Substitutions in a minibinder against a putative quinol monooxygenase

The starting design was an 86-residue helical minibinder set against a putative quinol monooxygenase from Nocardia yamanashiensis. All structures and binding outcomes described here were computed, not measured.

Target sequence: MRATFKQTIGAAAGREIHPRRLDFGEPCAAVAAEHRGGICWEERWFMPIQHIVTIQVAPGRAGDFAAAFEALKAVVEREDGCEQYDLLQNMVSPDTLVILERWAGQDLLDKHMRAEGAEHQSLIDALIALWAPGTTPSVLRFDS

Starting design: SYLVFLIRLMQLVEKYPPEEREKLEKALKTKAELRKSGKITDEESFLYYAAVYLALYDYIYNGKPFDLEKYDVSSGKFSFEDFLKQ

Computed backbone of the complex, before any changes:
């Protein structure tokens, strides 16, 4: 399968993570949450969000992936809320790459996702073209 | 990140019933071809994937029906304008 996707938000560290429902165009959820106690929605809005994305690239293509990643990084780092956007390589298994993302809060991550999806899909296509055939990357999400 | 979104959509597609998964993948591939050829914008393409994601999520996790024909971009019935009004 090689179609393209939209982002979701995973759950707590070290656990089996399933995709979360996305909520596009939600304008005023914060008003309702203000009255219901617990961890308030505003506090979760400002909690940093981390993703660890593990990708198998086609054999010998890690260098090409890194070059394509640098083009994407140049765009992503300019966005409000981006605190980390780095590519790491497994030295023992060099075709296994890891992307580390850190975002200042959920609102800024959602805004980034919409802008990237609307404007930069060709940069994402370049990365997807280099994944090992028949594999799907994994994502772990951590809310601080 | 949009990349993370795409990965999660792939993961939902992998959970779709194997017997019909090829049909879903073909619909997604056809949409990708329309974007790459310039027949739809990146924004239209993104909103299509957003709608597919939400519908698949509801199907897999919330027991809602999934109407694959609604997403068949090659059908004469399909209109991005109508689709995006939802």
């Amino acid at each position: 399968m090689r179609a393209t996707f939209k982002q979701t938000i995973g759950a707590a560290a070290g656990r089996e993570i399933h995709p979360r429902r996305l909520d596009f165009g939600e304008p005023c959820a914060a008003v309702a949450a203000e009255h219901r106690g617990g961890i308030c929605w505003e506090e979760r809005w400002f909690m940093p969000i981390q993703h660890i994305v593990t990708i198998q690239v086609a054999p010998g293509r890690a260098g090409d992936f890194a070059a394509a990643f640098e083009a994407l990084k140049a765009v992503v780092e300019r966005e409000d809320g981006c605190e980390q956007y780095d590519l790491l390589q497994n030295m023992v298994s060099p075709d296994t790459l890891v992307i580390l993302e850190r975002w200042a809060g959920q609102d800024l991550l959602d805004k980034h996702m919409r802008a990237e999806g609307a404007e930069h899909q060709s940069l994402i296509d370049a990365l997807i073209a280099l994944w090992a055939p028949g594999t799907t990357p994994s994502v772990l999400r951590f809310d601080s | 990140s949009y990349l993370v979104f795409l990965i999660r959509l792939m993961q939902l597609v992998e959970k779709y019933p194997p017997e019909e998964r090829e049909k879903l993948e073909k619909a997604l591939k056809t949409k990708a071809e329309l974007r790459k050829s310039g027949k739809i914008t990146d924004e239209e393409s993104f909103l299509y994937y957003a709608a597919v994601y939400l519908a698949l999520y509801d199907y897999i996790y919330n027991g809602k029906p999934f109407d694959l024909e609604k997403y068949d971009v090659s059908s004469g019935k399909f209109s991005f304008e109508d689709f995006l009004k939802q």

The binder's first helix lay across the target's His51, Ile124, Trp131 and Val139. Its second helix reached target Gln121 and Asp125 through Arg35, and its third ran from target Ala118 to Arg21 and Leu22. Each candidate was compared with the parent, the best design up to that point. Substituted residues belong to the binder, and the partners they touch belong to the target.

1. Tyr2Phe + Arg8Glu. In the first helix, Tyr2 lay against Glu116, Gly117, Gln121 and Ile124 and hydrogen-bonded to Gln121, while Arg8 rested on Val139. Predicted affinity increased, and this candidate became the parent. Phe2 kept the packing and a backbone hydrogen bond to Glu116 but lost the side-chain bond, and Glu8 had no stable partner. The binder shifted, adding hydrogen bonds from Leu3 and Asp42. The hydroxyl therefore seemed dispensable, though either substitution could have supplied the gain.

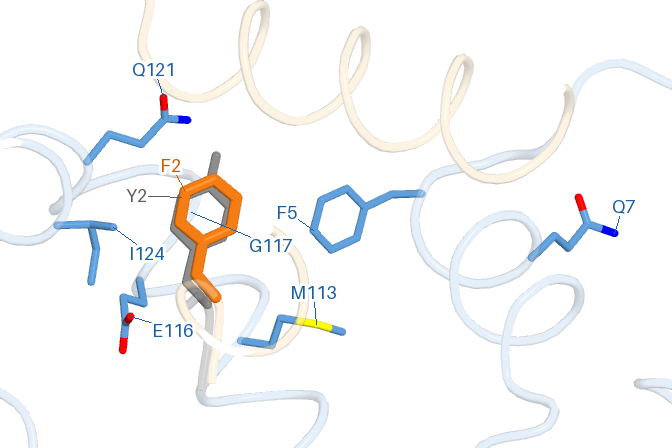
Tyr2Phe near target Glu116, Gly117, Gln121 and Ile124, with the old side chain gray, the new one orange and target residues blue. These views use one predicted model apiece and draw its polar contacts as dashes; the discussion ignores those that don't recur across predictions.

2. Phe2Ile + Leu3Thr. Phe2 covered the patch from Glu116 to Ile124, and Leu3 touched Ile124 and Trp131. Predicted affinity was far lower. No reliable binding position emerged, so new contacts could not be read. Two smaller, β-branched side chains may have covered this largely nonpolar surface poorly.

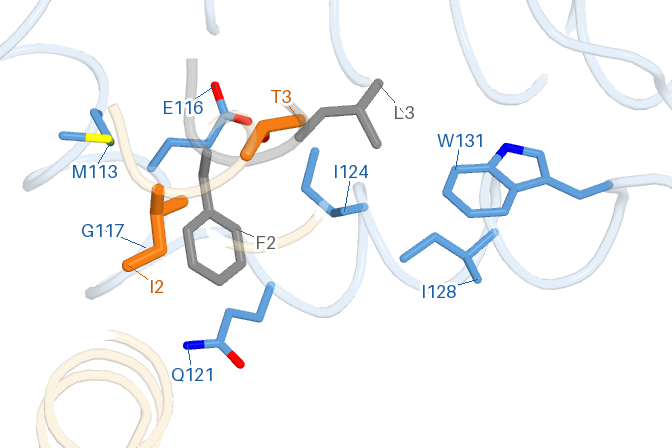
Phe2Ile + Leu3Thr laid onto the parent's pose, near target Glu116, Gln121, Ile124 and Trp131.

3. Leu47Pro + Lys70Pro. Leu47, in the third helix, touched the target's Phe5, while Lys70 sat in a loop with no regular partner. Predicted affinity decreased sharply, and the binder could not be placed with confidence. Proline lacks the amide hydrogen that helices rely on, so disruption at position 47 was a plausible cause.

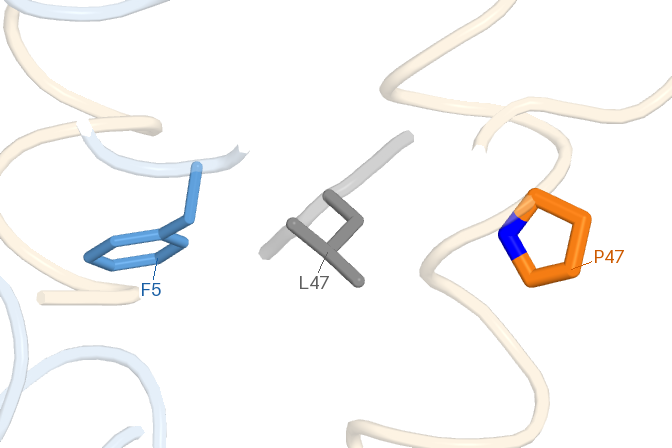
Leu47Pro laid onto the parent's pose, beside target Phe5.

4. Val4Ile + Lys36Ile. Val4 sat on the strand residues His51 and Val139, and Lys36, in the second helix, grazed Asp125. Predicted affinity was essentially unchanged, and the parent stayed. Ile4 also reached Val53 and Ile36 still brushed Asp125, but the binder moved and Ser45 lost its hydrogen bond to Gln121. The extra methyl group appeared to fit without a net benefit.

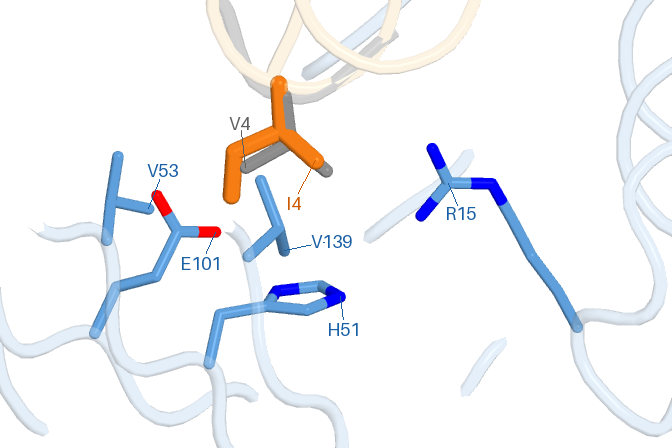
Val4Ile among target His51, Val53 and Val139.

5. Leu54Asp + Asn62Glu. Both sites lay in the third helix, where Leu54 now only skimmed Thr8 and Ala12 and Asn62 had no lasting contact. Predicted affinity was higher, and both substitutions were carried forward. Glu62 formed a salt bridge with Arg21, and Asp54 lightly touched Leu22. In a shifted pose, binder Leu3, Phe5 and Glu8 picked up Ile128, Leu22 and Ile17, respectively, while Leu3 and Glu14 lost hydrogen bonds and Ile7 left Trp131. Added negative charge near the arginine-rich target loop probably helped.

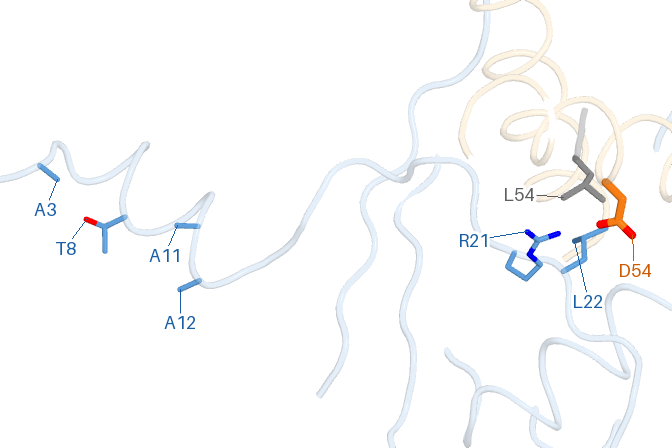
Leu54Asp with target Thr8, Ala12, Arg21 and Leu22.

6. Leu12Ile + Tyr57Gly. Leu12 of the first helix touched Pro19, and Tyr57 of the third lay along Pro19, Arg20 and Arg21. This candidate had lower predicted affinity. Neither replacement held a target contact, and as the binder shifted, its Phe5 and Glu8 also let go of that loop. Losing the broad aromatic face likely contributed, and glycine may have loosened the helix.

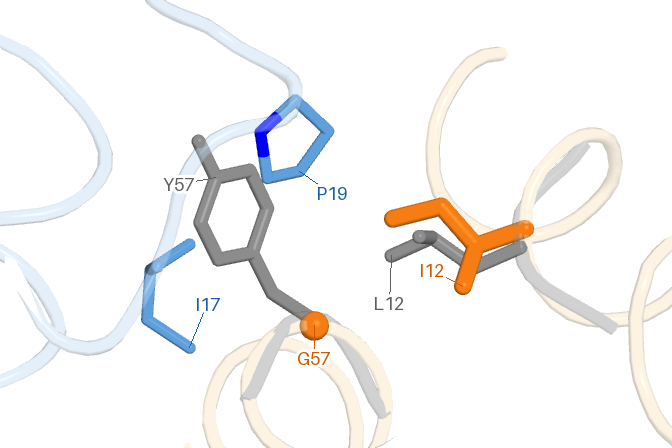
Leu12Ile + Tyr57Gly near target Ile17 and Pro19, with the parent laid onto the new pose.

7. Asp42Val + Asp58Trp. In the third helix, Asp42 fitted against Ala118, Glu119 and Gln121, hydrogen-bonding to the last, while Asp58 formed a salt bridge with Arg21. A large decrease in predicted affinity followed. The pose changed, Val42 kept only Ala118, and Trp58 found no steady partner. Neither side chain could stand in for a carboxylate, which probably cost the helix two polar anchors.

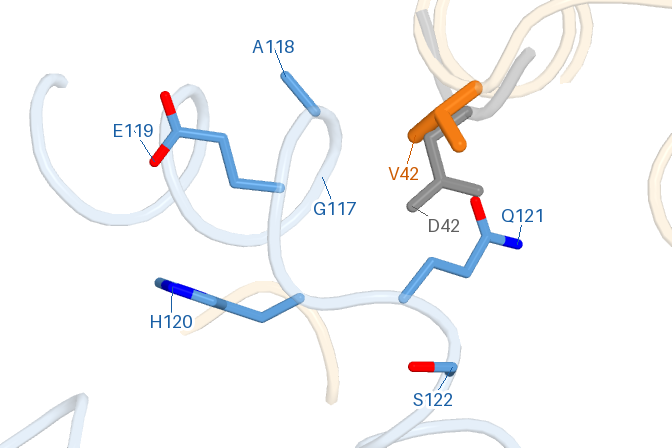
Asp42Val beside target Ala118, Glu119 and Gln121.

8. Val4Asn + Lys36Gln. Val4 made nonpolar contact with His51 and Val139, and Lys36 barely reached Asp125. Predicted affinity was much lower. Asn4 hydrogen-bonded to His51 and Glu101, but binder Ser1 lost its own bond to Glu101, and Gln36 remained marginal. The new bonds may not have repaid the lost packing and the cost of stripping water from an amide.

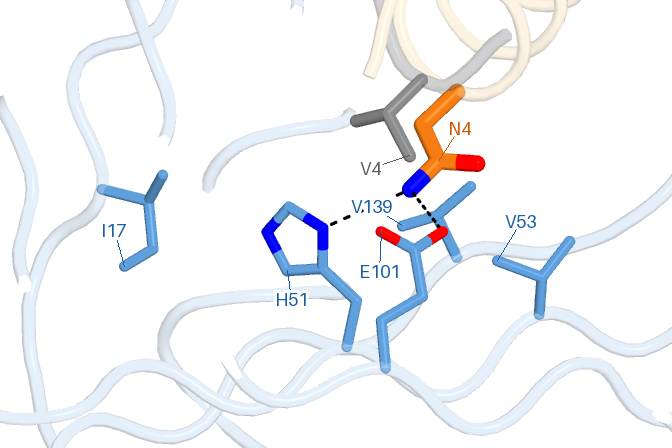
Val4Asn among target His51, Glu101 and Val139.

9. Phe46Arg + Tyr57Val. Both rings belonged to the third helix, Phe46 contacting Phe24, Met113, Arg114 and Gly117, and Tyr57 spanning Pro19 to Arg21. Predicted affinity decreased steeply. Arg46 kept only Arg114 and Gly117, Val57 hardly reached Pro19, and binder Glu8 and Gln11 came off the loop. Lost aromatic packing was a likely reason, perhaps compounded by placing a positive charge beside Arg114.

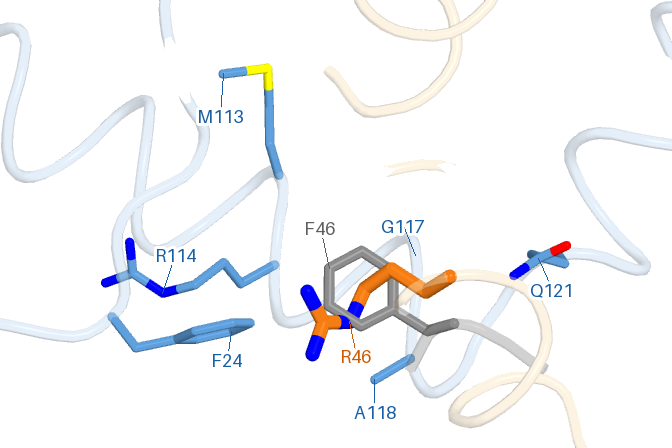
Phe46Arg with target Phe24, Met113, Arg114 and Gly117.

10. Phe2Tyr + Leu12Ala. Phe2 lay on Glu116, Gly117, Gln121 and Ile124, and Leu12 on Pro19. The pair gave far lower predicted affinity. Tyr2 kept that packing and regained its hydrogen bond to Gln121. Ala12 made no stable contact, and binder Glu8 and Gln11 lost Pro19, although Tyr61 gained it. The contacts pointed toward the shortened residue 12, but a cost from the hydroxyl could not be excluded.

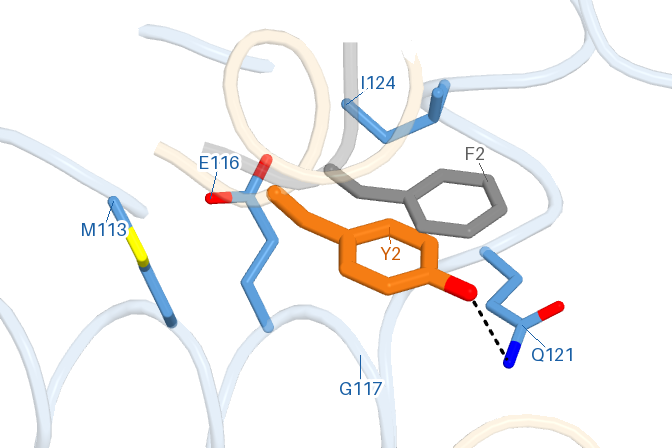
Phe2Tyr near target Glu116, Gly117, Gln121 and Ile124.

11. Lys36Asn + Asp42Thr. Lys36 sat at the fringe of Asp125, and Asp42 was hydrogen-bonded to Gln121. Predicted affinity was markedly lower. Asn36 lost contact, and Thr42 touched Ala118 and Gln121 without hydrogen bonds. The backbone bond between binder Glu43 and target Ala118 also disappeared. Together with candidate 7, this suggested that aspartate organized the local network in a way that β-branched residues could not.

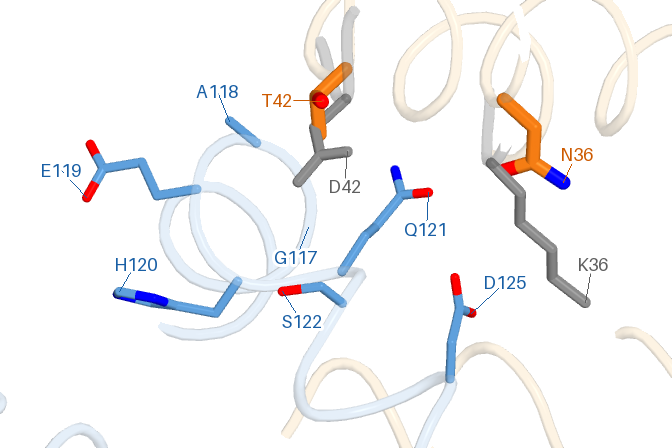
Lys36Asn + Asp42Thr near target Ala118, Gln121 and Asp125.

12. Val4Leu + Phe46Trp. Val4 rested on His51 and Val139, and Phe46 on Phe24, Met113, Arg114 and Gly117. Predicted affinity decreased greatly. Leu4 kept both partners, whereas Trp46 lost Met113, and nearby binder Asp42 lost Glu119 and its bond to the Gln121 backbone. The larger side chains may have disturbed a close fit, though these modest contact changes did not fully explain the size of the loss.

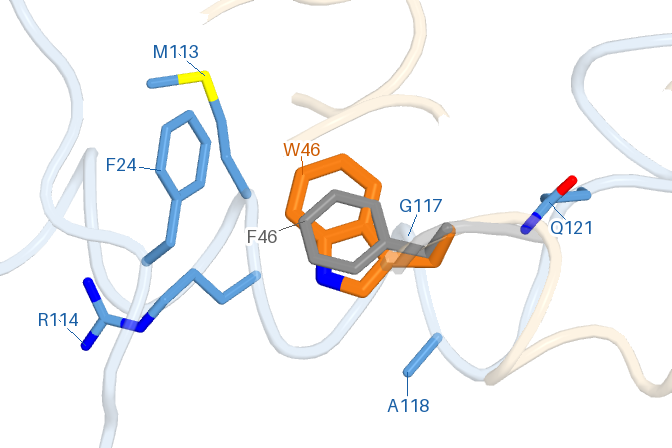
Phe46Trp with target Phe24, Met113, Arg114 and Gly117.

13. Ser1Thr + Leu3Met. At the binder's N-terminus, Ser1 hydrogen-bonded to Glu101, and Leu3 touched Ile124, Ile128 and Trp131. Predicted affinity stayed about level, so the parent was retained. Thr1 traded the hydrogen bond for packing against Glu101 and His112, and Met3 kept Ile124 and Trp131. Both sites seemed to tolerate replacements of similar character.

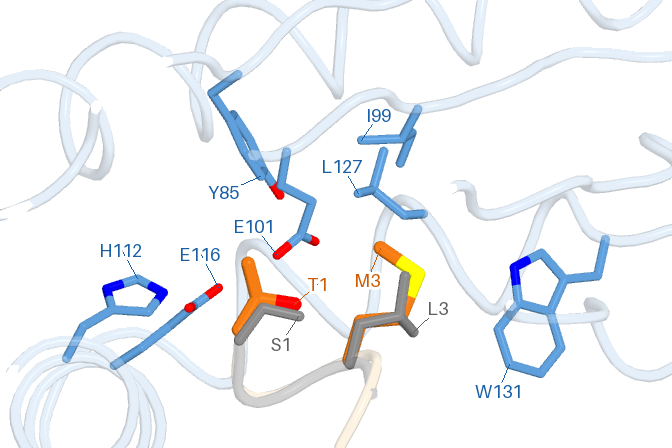
Ser1Thr + Leu3Met near target Glu101, His112 and Trp131.

14. Phe2Val + Glu8Asp. Phe2 bridged Glu116, Gly117, Gln121 and Ile124, while Glu8 lay against Ile17 and Pro19. Predicted affinity was far lower than the parent's. Val2 touched only Glu116 and Ile124 and lost the backbone hydrogen bond, and Asp8 kept only Pro19. Both side chains were probably too short, in keeping with the loss of the ring in candidate 2.

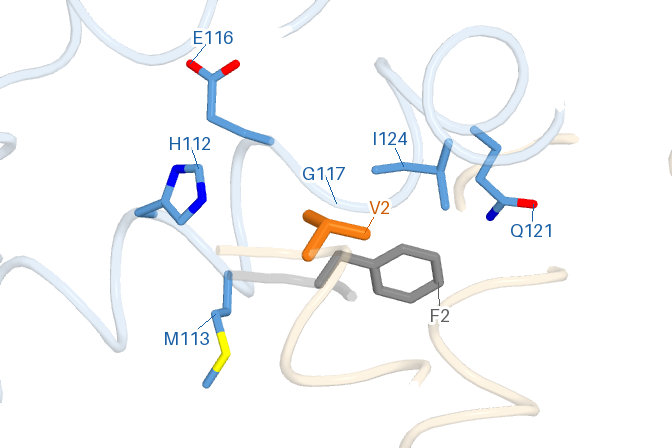
Phe2Val near target Glu116, Gly117, Gln121 and Ile124.

15. Val4Ile + Tyr53Phe. Val4 touched His51 and Val139. Tyr53, in the third helix, lay on Pro19, Arg20 and Leu22 and hydrogen-bonded to the Arg20 backbone. The decrease in predicted affinity was large. Ile4 again added Val53, but Phe53 held no target contact, and binder Glu8 and Gln11 lost the loop. Since Ile4 had been tolerated in candidate 4, albeit in an earlier parent, the missing hydroxyl was the likelier cause.

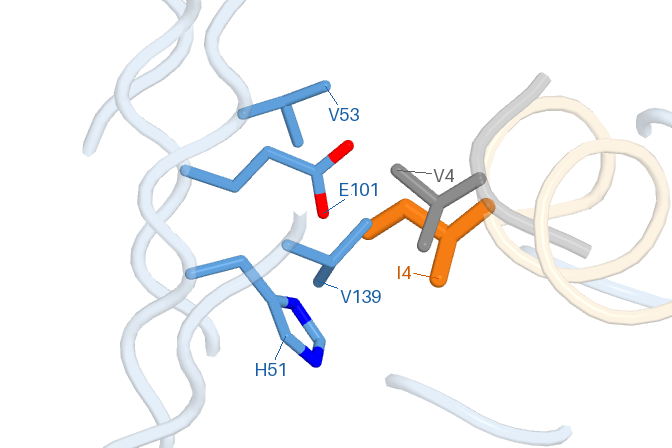
Val4Ile among target His51, Val53 and Val139, with the parent laid onto the new pose.

16. Lys31Val + Ala32Lys. In the second helix, Lys31 just brushed Gln121, and Ala32 had no consistent partner. Predicted affinity increased, making this candidate the parent. Val31 made no steady contact, Lys32 lightly touched Asp125 and Ile128, and binder Glu8 gained His18. Moving the positive charge toward Asp125 may have helped, but such faint contacts left the gain largely unexplained.

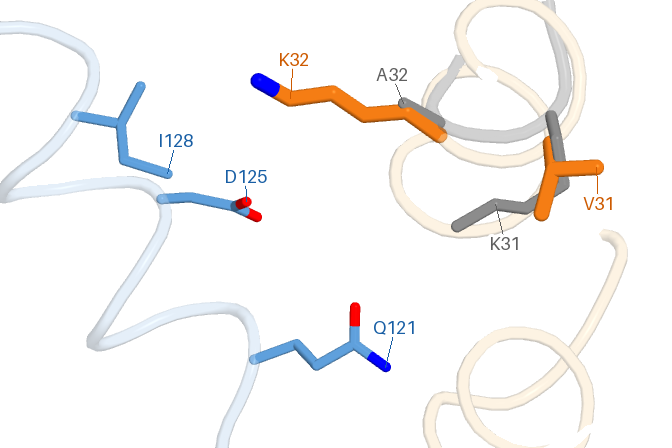
Lys31Val + Ala32Lys near target Gln121, Asp125 and Ile128.

17. Arg35Val + Phe46Trp. Arg35 hydrogen-bonded to Gln121 and formed a salt bridge with Asp125, while Phe46 touched Met113, Arg114 and Gly117. Predicted affinity was lower. Val35 lost both partners, which binder Lys32 took over. Trp46 added Phe24, but binder Asp42 lost Glu119 and a bond to the His120 backbone. Lysine may have replaced arginine imperfectly, or tryptophan may have unsettled Asp42, as was also possible in candidate 12.

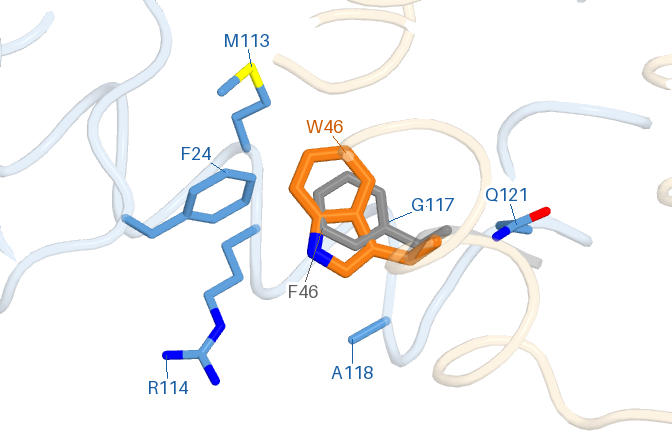
Phe46Trp beside target Phe24, Met113, Arg114 and Gly117.

Candidate 16 was the best design overall, carrying Tyr2Phe + Arg8Glu + Lys31Val + Ala32Lys + Leu54Asp + Asn62Glu. Its interface was modelled with confidence, and its predicted affinity was far higher than that of the starting design.

Final design: SFLVFLIELMQLVEKYPPEEREKLEKALKTVKELRKSGKITDEESFLYYAAVYDALYDYIYEGKPFDLEKYDVSSGKFSFEDFLKQ

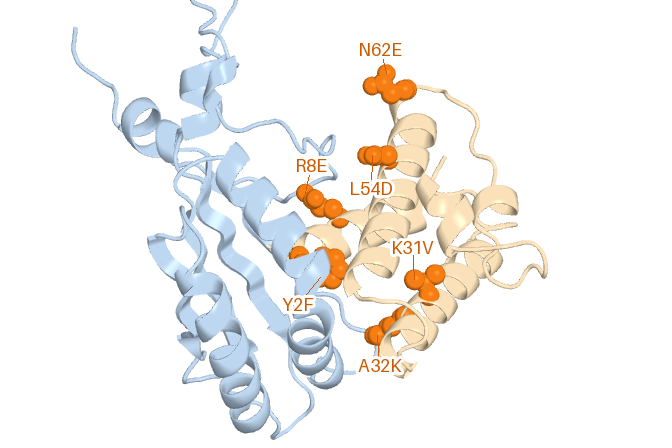
The final complex, with the target pale blue, the binder pale orange and side chains that differ from the start as orange spheres.

Because substitutions came in pairs, preferences at single positions remained inferences. On the first helix, the predictions favored phenylalanine at position 2 against target Glu116 to Ile124, leucine or methionine at 3 beside Trp131, and a compact nonpolar residue such as valine at 4 over His51 and Val139. Along the target helix around Gln121, they favored binder Arg35 pairing with Asp125, Asp42 supplying hydrogen bonds and Phe46 covering Met113 to Gly117.

At the target loop from Ile17 to Leu22, the predictions favored the reach of binder Glu8 and Leu12, tyrosines at 53 and 57, and acidic residues at 58 and 62 facing Arg21. They argued against shrinking the aromatic residues, removing the Tyr53 hydroxyl, replacing Asp42 with a β-branched residue, putting asparagine or leucine at 4 or arginine or tryptophan at 46, and introducing proline into the third helix.